Q: Which surface of the target does this nanobody cover?

A: The target is a bacterial YlxR domain-containing protein. The nanobody covers a largely hydrophobic patch of helix and loop, along with the edge of a neighbouring strand, using its three CDR loops and part of its framework. All structures and outcomes here are computational estimates, and none has been measured.

Q: The target sequence is: MKHVPIRRCVSCRRTAPKHELLRFTRQRDPATGAWRVMLDPTQKLPGRGAYLCPRRECVQQAMKKRLLDKALRTAVPRELLEPLLMEGVEGQAFVSAKKQKHSNGG

The starting nanobody is: EVQLQESGGGLVQAGGSLRLSCAASGSISDFLIMGWYRQAPGKQREVVAVIFNNGVTNYVDSVKGRFTISRDNAKNTVYLQMNSLKPEDTAVYYCNVIHLNRGGFLEWGKGTLVTVSS

The predicted pose of the binder on its target:
């Protein structure tokens, strides 16, 4: 099996392959010079990221304890996380970089 | 850069209906999450409805059965159909988007005022 990068959830501290975790990163806003935090569902944005399990409990803890804010060293807008807390939302839908159409390997 | 423009707000009697639109300057097929939020005077902005790129929708309990979020990718527009309006629905309504591939920015519209008279 090829190497799979491993990352740690900021909330529960579980380690997992990075494609199983939500990735957040930050970039400078060129208009204001301030940091802008971004959800990175494809995990292709440059820079260091902070990772979070898609589980509701981990999202709640990260919001309550400002864990992403600490990891990214800037404020994280609550509206970036609130959709993940709505009842019936499957956080796994936001974890994935692969959009495969057809595979003959199957 | 994606710009968002809300429209469709106004004054309506309780029990009435309004349809809000949020037009995007770019393709919404690249958005992961599109949402409507509202802020009443003196209150914190709250989520109302969201629609995900896979078509899943969710609503805050106070609007379930009355409001419907939808999108039209060909028109680059997100809608909020609001039926059976109540005075407590009075607020400035904002749309937002989170991009899938272009930096995951949380982008906001400028808001549209909805006033529901009793």
């Amino acid at each position: 099996m090829k190497h799979v990068p491993i990352r740690r959830c900021v909330s529960c501290r579980r380690t997992a392959p990075k494609h199983e975790l939500l990735r957040f990163t930050r970039q400078r806003d060129p208009a204001t010079g301030a940091w802008r935090v971004m959800l990175d569902p494809t995990q292709k944005l440059p820079g260091r990221g902070a990772y979070l399990c898609p589980r509701r409990e981990c999202v709640q803890q990260a919001m309550k304890k400002r864990l992403l804010d600490k990891a990214l060293r800037t404020a994280v807008p609550r509206e970036l996380l609130e959709p993940l807390l709505m009842e019936g939302v499957e956080g796994q839908a936001f974890v994935s970089a692969k959009k495969q159409k057809h595979s003959n390997g199957g | 850069e994606v710009q968002l423009q809300e429209s469709g707000g106004g004054l309506v009697q309780a029990g009435g209906s309004l349809r809000l639109s949020c037009a995007a300057s770019g393709s919404i097929s690249d958005f992961l999450i599109m949402g409507w939020y509202r802020q009443a005077p003196g209150k914190q902005r709250e989520v109302v409805a969201v629609i995900f790129n896979n078509g899943v929708t969710n609503y805050v309990d106070s609007v379930k059965g009355r409001f419907t979020i939808s999108r039209d990718n060909a028109k680059n527009t997100v809608y909020l159909q609001m039926n059976s309006l109540k005075p407590e629905d009075t607020a400035v309504y904002y749309c937002n988007v989170i991009h899938l591939n272009r930096g995951g920015f949380l982008e906001w519209g400028k808001g549209t005022l909805v006033t529901v008279s009793s």

Numbering runs sequentially along each chain, not by an antibody scheme, and mutations are always in the binder. How does the first candidate, F52→W with N54→L in CDR2, compare with the start?

A: It ranks better and becomes the working design. F52 lies against target V89 and F94, whereas W52 keeps V89 and reaches Q92 and A93. N54 only grazes target A93, while L54 rests on V95. Added hydrophobic contact plausibly helps, though neither mutation can take the credit alone.

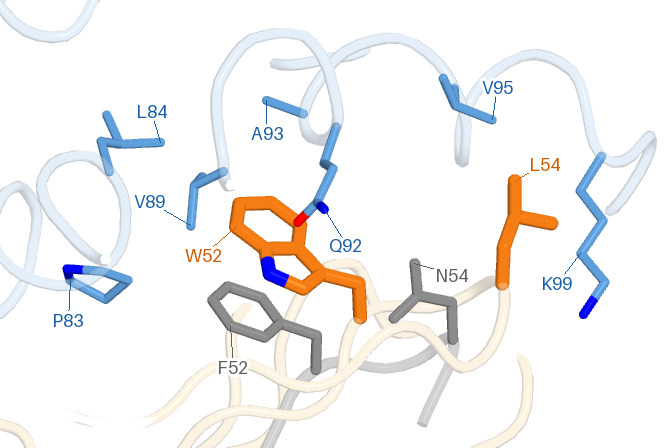
F52→W and N54→L near target V89, Q92, A93 and V95, with old side chains gray, new ones orange and target residues blue. The close-ups each come from a single predicted structure, whose polar contacts are dashed; the text follows the consensus of the predictions, so the two can differ.

Q: What does L32→Q in CDR1 do?

A: Computed binding goes down. L32 sits against target P41, and glutamine finds no lasting partner. A polar amide is probably a poor substitute for leucine against a proline ring.

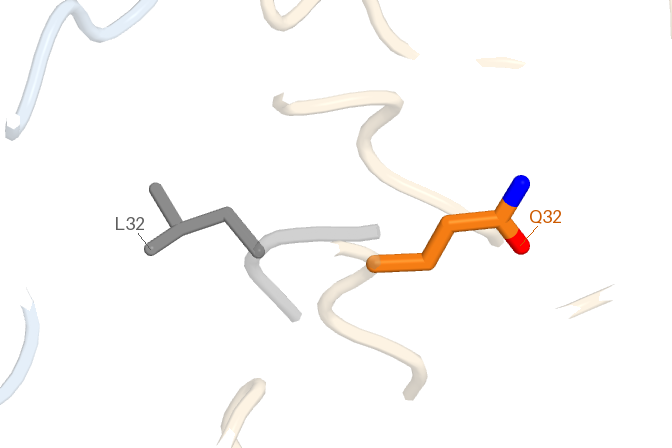
L32→Q, with the old binder laid onto the new pose and no target residue close enough to draw.

Q: And W52→F with L54→G?

A: This candidate scores below the working design. Phenylalanine returns to target V89 and F94, giving up Q92 and A93, and glycine has no side chain to lay on V95. This fits the idea that the two larger residues cover the helix more fully.

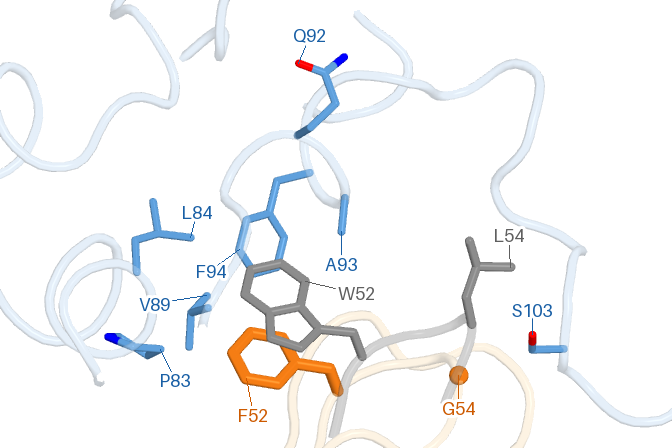
W52→F and L54→G near target V89, Q92, A93 and F94.

Q: How about L32→V with N53→D?

A: The pair is expected to hurt. In CDR2, D53 hydrogen-bonds to target S96, which N53 hardly reaches, but V32 loses target P41. Valine may be too short, although the new charge could also carry a cost.

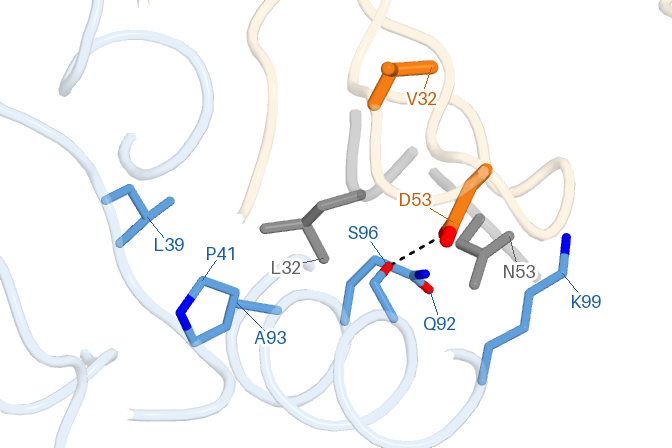
L32→V and N53→D near target L39, P41 and S96.

Q: What happens with V50→D in CDR2?

A: It ranks far worse. V50 nestles against target P83 and M86, and with aspartate there the complex cannot be placed reliably. Burying a charge against nonpolar side chains is the likely problem.

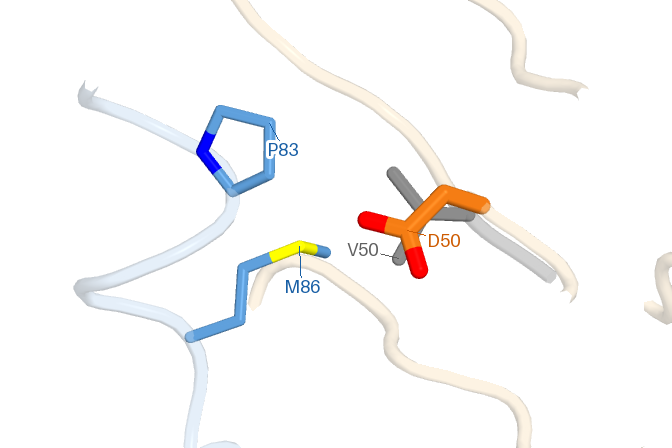
V50→D near target P83 and M86, with the variant laid onto the earlier design's pose.

Q: What about S29→Y in CDR1?

A: It is a better predicted binder, so Y29 joins the working design. Neither serine nor tyrosine touches the target consistently in this comparison, so the contacts leave the gain unexplained.

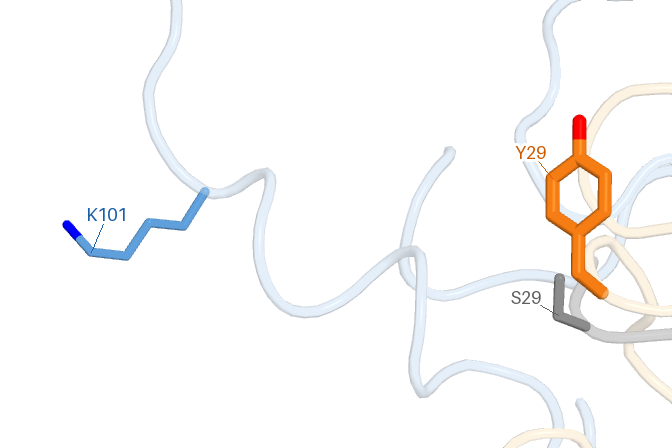
S29→Y near target K101.

Q: How do N101→G and L106→M in CDR3 fare?

A: Computed binding goes up, and both are carried forward. Position 101 stays at the fringe of the interface. M106 keeps leucine's contacts with target E79 and L80, adds P77, and hydrogen-bonds through its backbone to R36. Binder Y29 and N53 gain hydrogen bonds to target Q100 and S96 respectively, while binder G104 loses one to target L39. A flexible methionine and glycine may let the loop settle differently, but their effects cannot be separated.

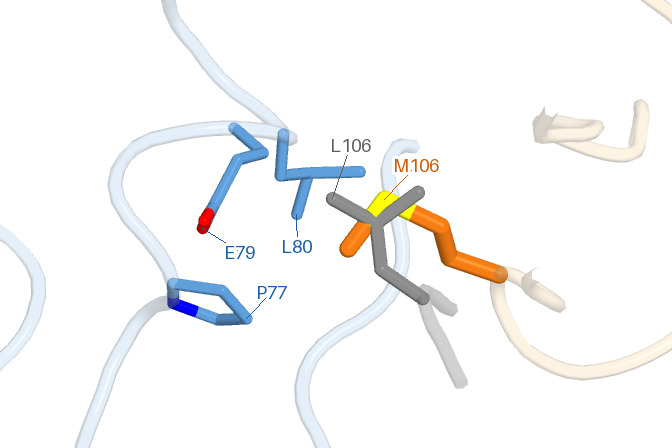
L106→M near target P77, E79 and L80.

Q: What does L32→E do?

A: It scores far below the working design. L32 now lies against target L39 and S96, and the glutamate version has no dependable binding pose. Together with the glutamine result, this suggests that the site prefers a nonpolar side chain.

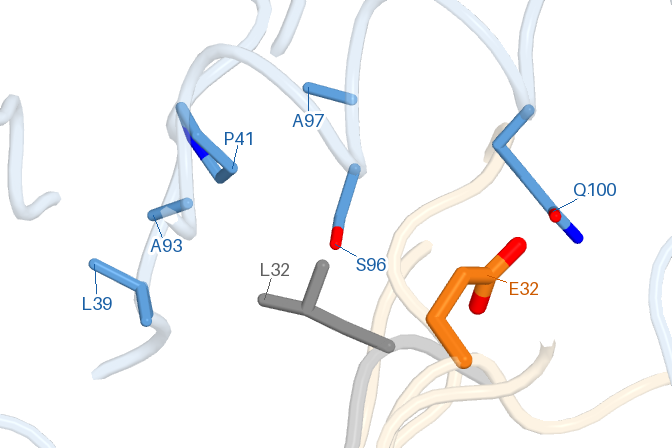
L32→E near target L39, P41 and S96, with the variant laid onto the earlier design's pose.

Q: And V56→S in CDR2 with M106→D?

A: This is a much poorer predicted binder. S56 trades valine's packing on target Q92 for a hydrogen bond. D106 loses all of methionine's contacts, and binder F105 slides from target Q27, D29 and R36 toward E79 and L80. Aspartate is plausibly repelled by target E79, though the serine may contribute too.

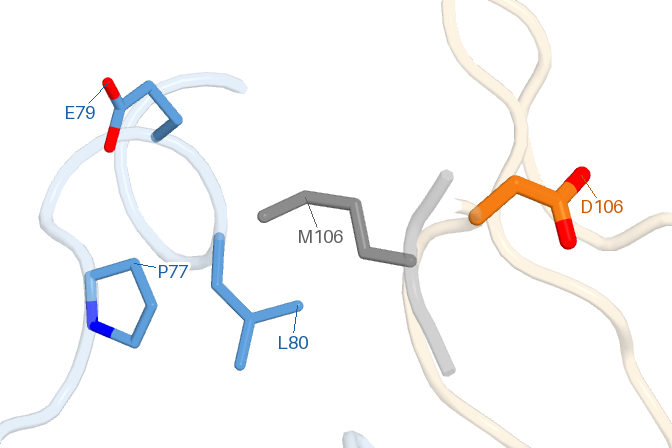
M106→D near target P77, E79 and L80.

Q: How does V50→F with R102→H compare?

A: It ranks worse. F50 keeps target P83 and M86 and adds E82. In CDR3, H102 meets target K44, where arginine only brushes L45. However, binder Y29 loses its bond to target Q100, and binder L32 leaves target L39. The bulky ring may nudge the nanobody out of position.

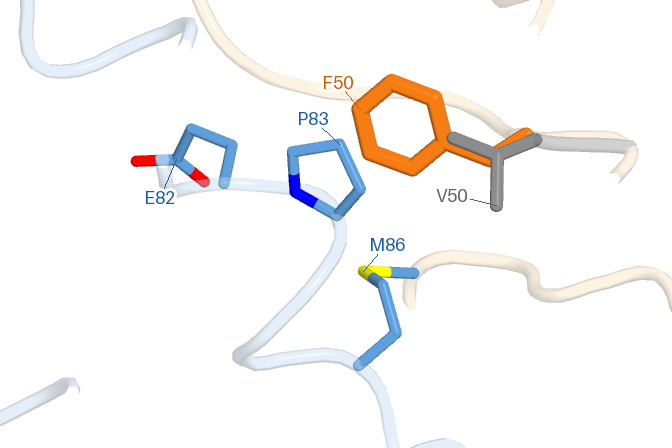
V50→F near target E82, P83 and M86.

Q: What about N58→H with G101→S?

A: Computed binding drops sharply, and no trustworthy pose emerges. In the working design, N58 of CDR2 touches target M86 and V89 and hydrogen-bonds to the backbone of E87, while G101 skims target M38 and L45. Histidine may not fit asparagine's niche, or serine may restrict CDR3.

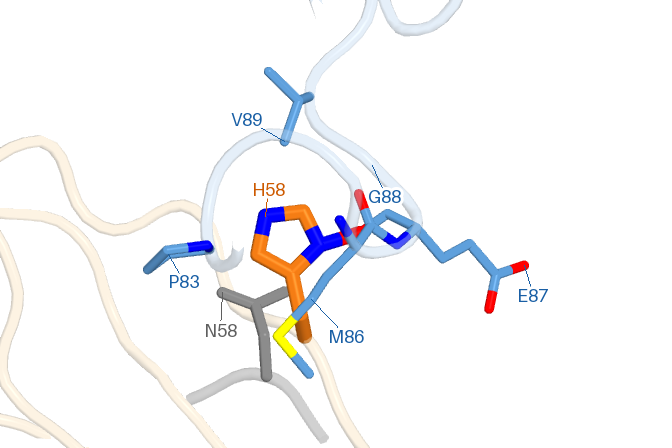
N58→H near target M86, E87 and V89.

Q: And F31→P in CDR1 with V50→I?

A: The candidate ranks far worse. I50 touches target P83 and M86 just as valine does, while P31 loses phenylalanine's faint contact with target Q100. Binder Y29 and N53 lose hydrogen bonds, and binder I33 leaves target P83. Proline may distort CDR1, but crowding by isoleucine is also possible.

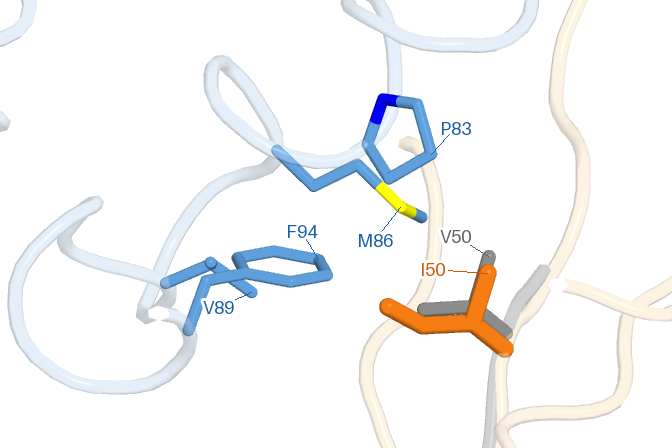
V50→I near target P83 and M86.

Q: What comes of D30→T with F105→L?

A: They are expected to hurt a great deal. In CDR3, F105 spreads across target Q27, D29, R36 and M38, whereas leucine reaches only the last two. T30 gives up a marginal contact with target Q100, and the whole pose shifts. The broad aromatic ring may be an anchor on these strands.

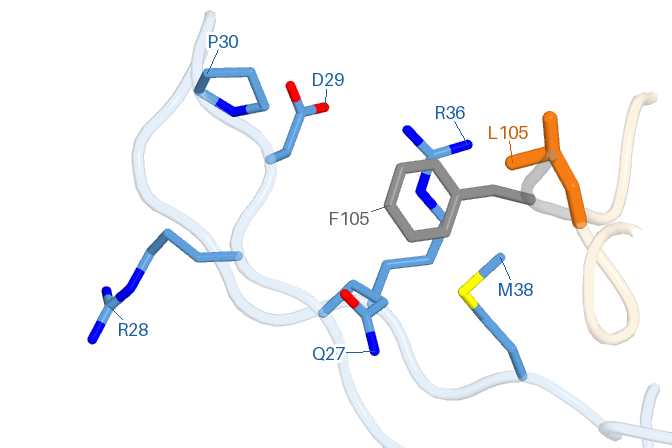
F105→L near target Q27, D29, R36 and M38.

Q: How do L100→Y and F105→Q fare?

A: They score far below the working design. L100 touches target P41, A97 and Q100, while tyrosine keeps only P41 and adds T42. Q105 scarcely reaches target M38, and binder M106 loses its bond to target R36. This again points to the ring at 105, although neither replacement there comes alone.

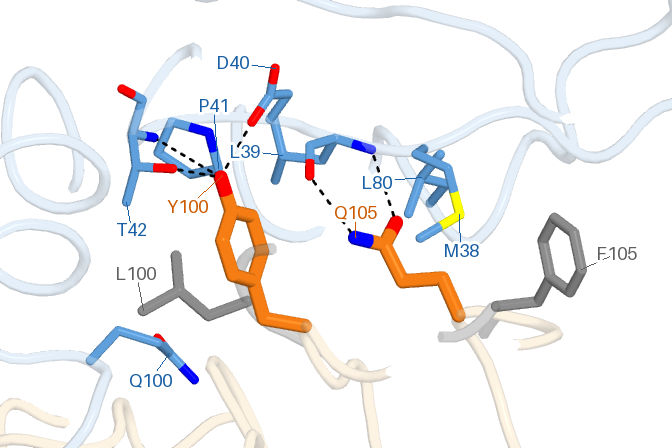
L100→Y and F105→Q near target M38, P41, T42 and Q100.

Q: What does N58→S do by itself?

A: It makes a poorer predicted binder. Serine preserves the contact with target M86 and the hydrogen bond to the E87 backbone, but loses V89, and hydrogen bonds elsewhere disappear. Asparagine seems to have the right size and shape to both bond and pack.

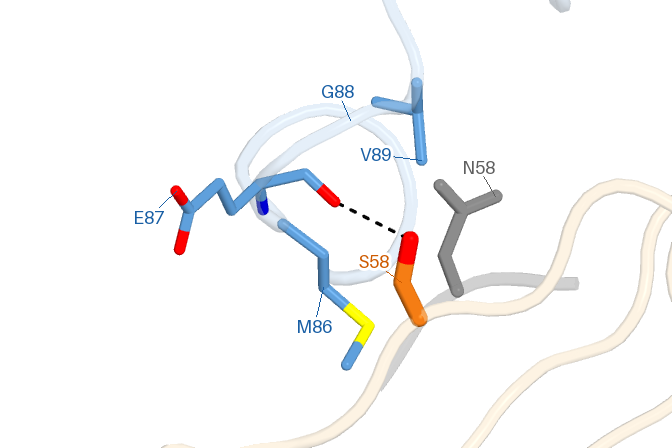
N58→S near target M86, E87 and V89.

Q: And D30→N with L54→R?

A: Computed binding goes down. L54 now rests on target V95, S96 and K99, whereas arginine merely grazes G91, Q92 and V95. N30 loses aspartate's light touch on target Q100, and binder N53 loses bonds to target S96 and Q100. A positive charge may sit badly near target K99.

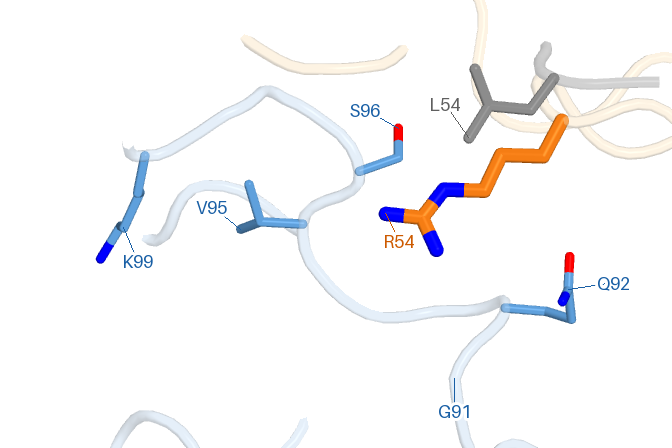
L54→R near target Q92, V95, S96 and K99.

Q: What about L54→K alone?

A: It ranks worse. Lysine keeps none of leucine's contacts, and binder N53 loses its bond to the backbone of target S96. Lost packing and repulsion from target K99 could both contribute.

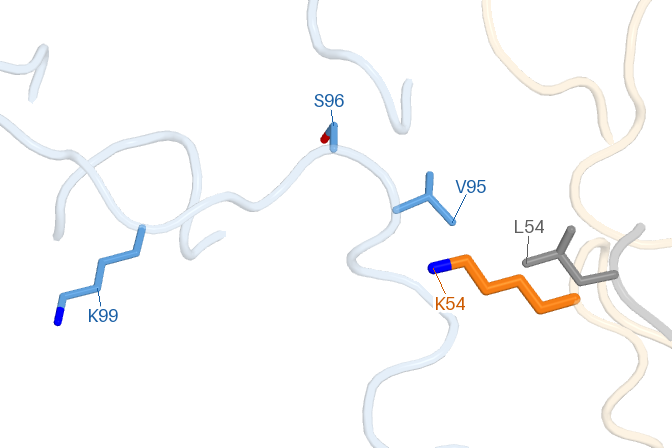
L54→K near target V95, S96 and K99.

Q: How does L54→F with R102→L compare?

A: It is a far poorer predicted binder. L102 settles against target L45, which arginine only brushes, but F54 makes no stable contact, and binder N53 loses bonds to target S96 and Q100. Phenylalanine is uncharged, so shape probably matters at 54 too, though L102 may share the blame.

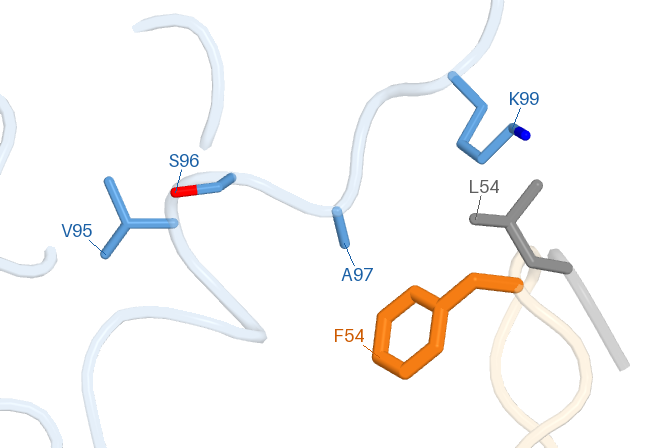
L54→F near target V95, S96 and K99.

Q: Which design is best overall?

A: The one carrying S29→Y, F52→W, N54→L, N101→G and L106→M. It ranks far better than the start, and its interface is predicted with confidence.

Its sequence is: EVQLQESGGGLVQAGGSLRLSCAASGSIYDFLIMGWYRQAPGKQREVVAVIWNLGVTNYVDSVKGRFTISRDNAKNTVYLQMNSLKPEDTAVYYCNVIHLGRGGFMEWGKGTLVTVSS

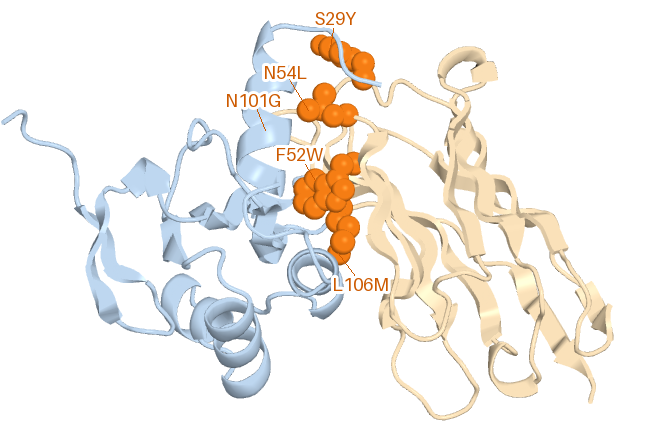
The final complex, with the target pale blue, the binder pale orange and side chains that differ from the start as orange spheres.

Q: So what does this target want from a binder?

A: The predictions favor well-fitted hydrophobic side chains, supported by hydrogen bonds. In CDR2, that means a small valine at 50 against target P83 and M86, tryptophan at 52 over V89, Q92 and A93, and leucine at 54 on V95. Asparagines at 53 and 58 bond to target S96 and E87 respectively.

In CDR3, the predictions favor leucine at 100 on target P41, phenylalanine at 105 across R36 and M38, and methionine at 106 by P77 and L80, paired with glycine at 101. In CDR1, they favor leucine at 32 and tyrosine at 29. Framework Y37, R45 and W108 engage target E79, but are never varied.

The changes to avoid are charges at 32, 50, 54 and probably 106, and probably also extra bulk at 50 or loss of the ring at 105. Several of these preferences rest on paired mutations, so they are less certain than those from single changes.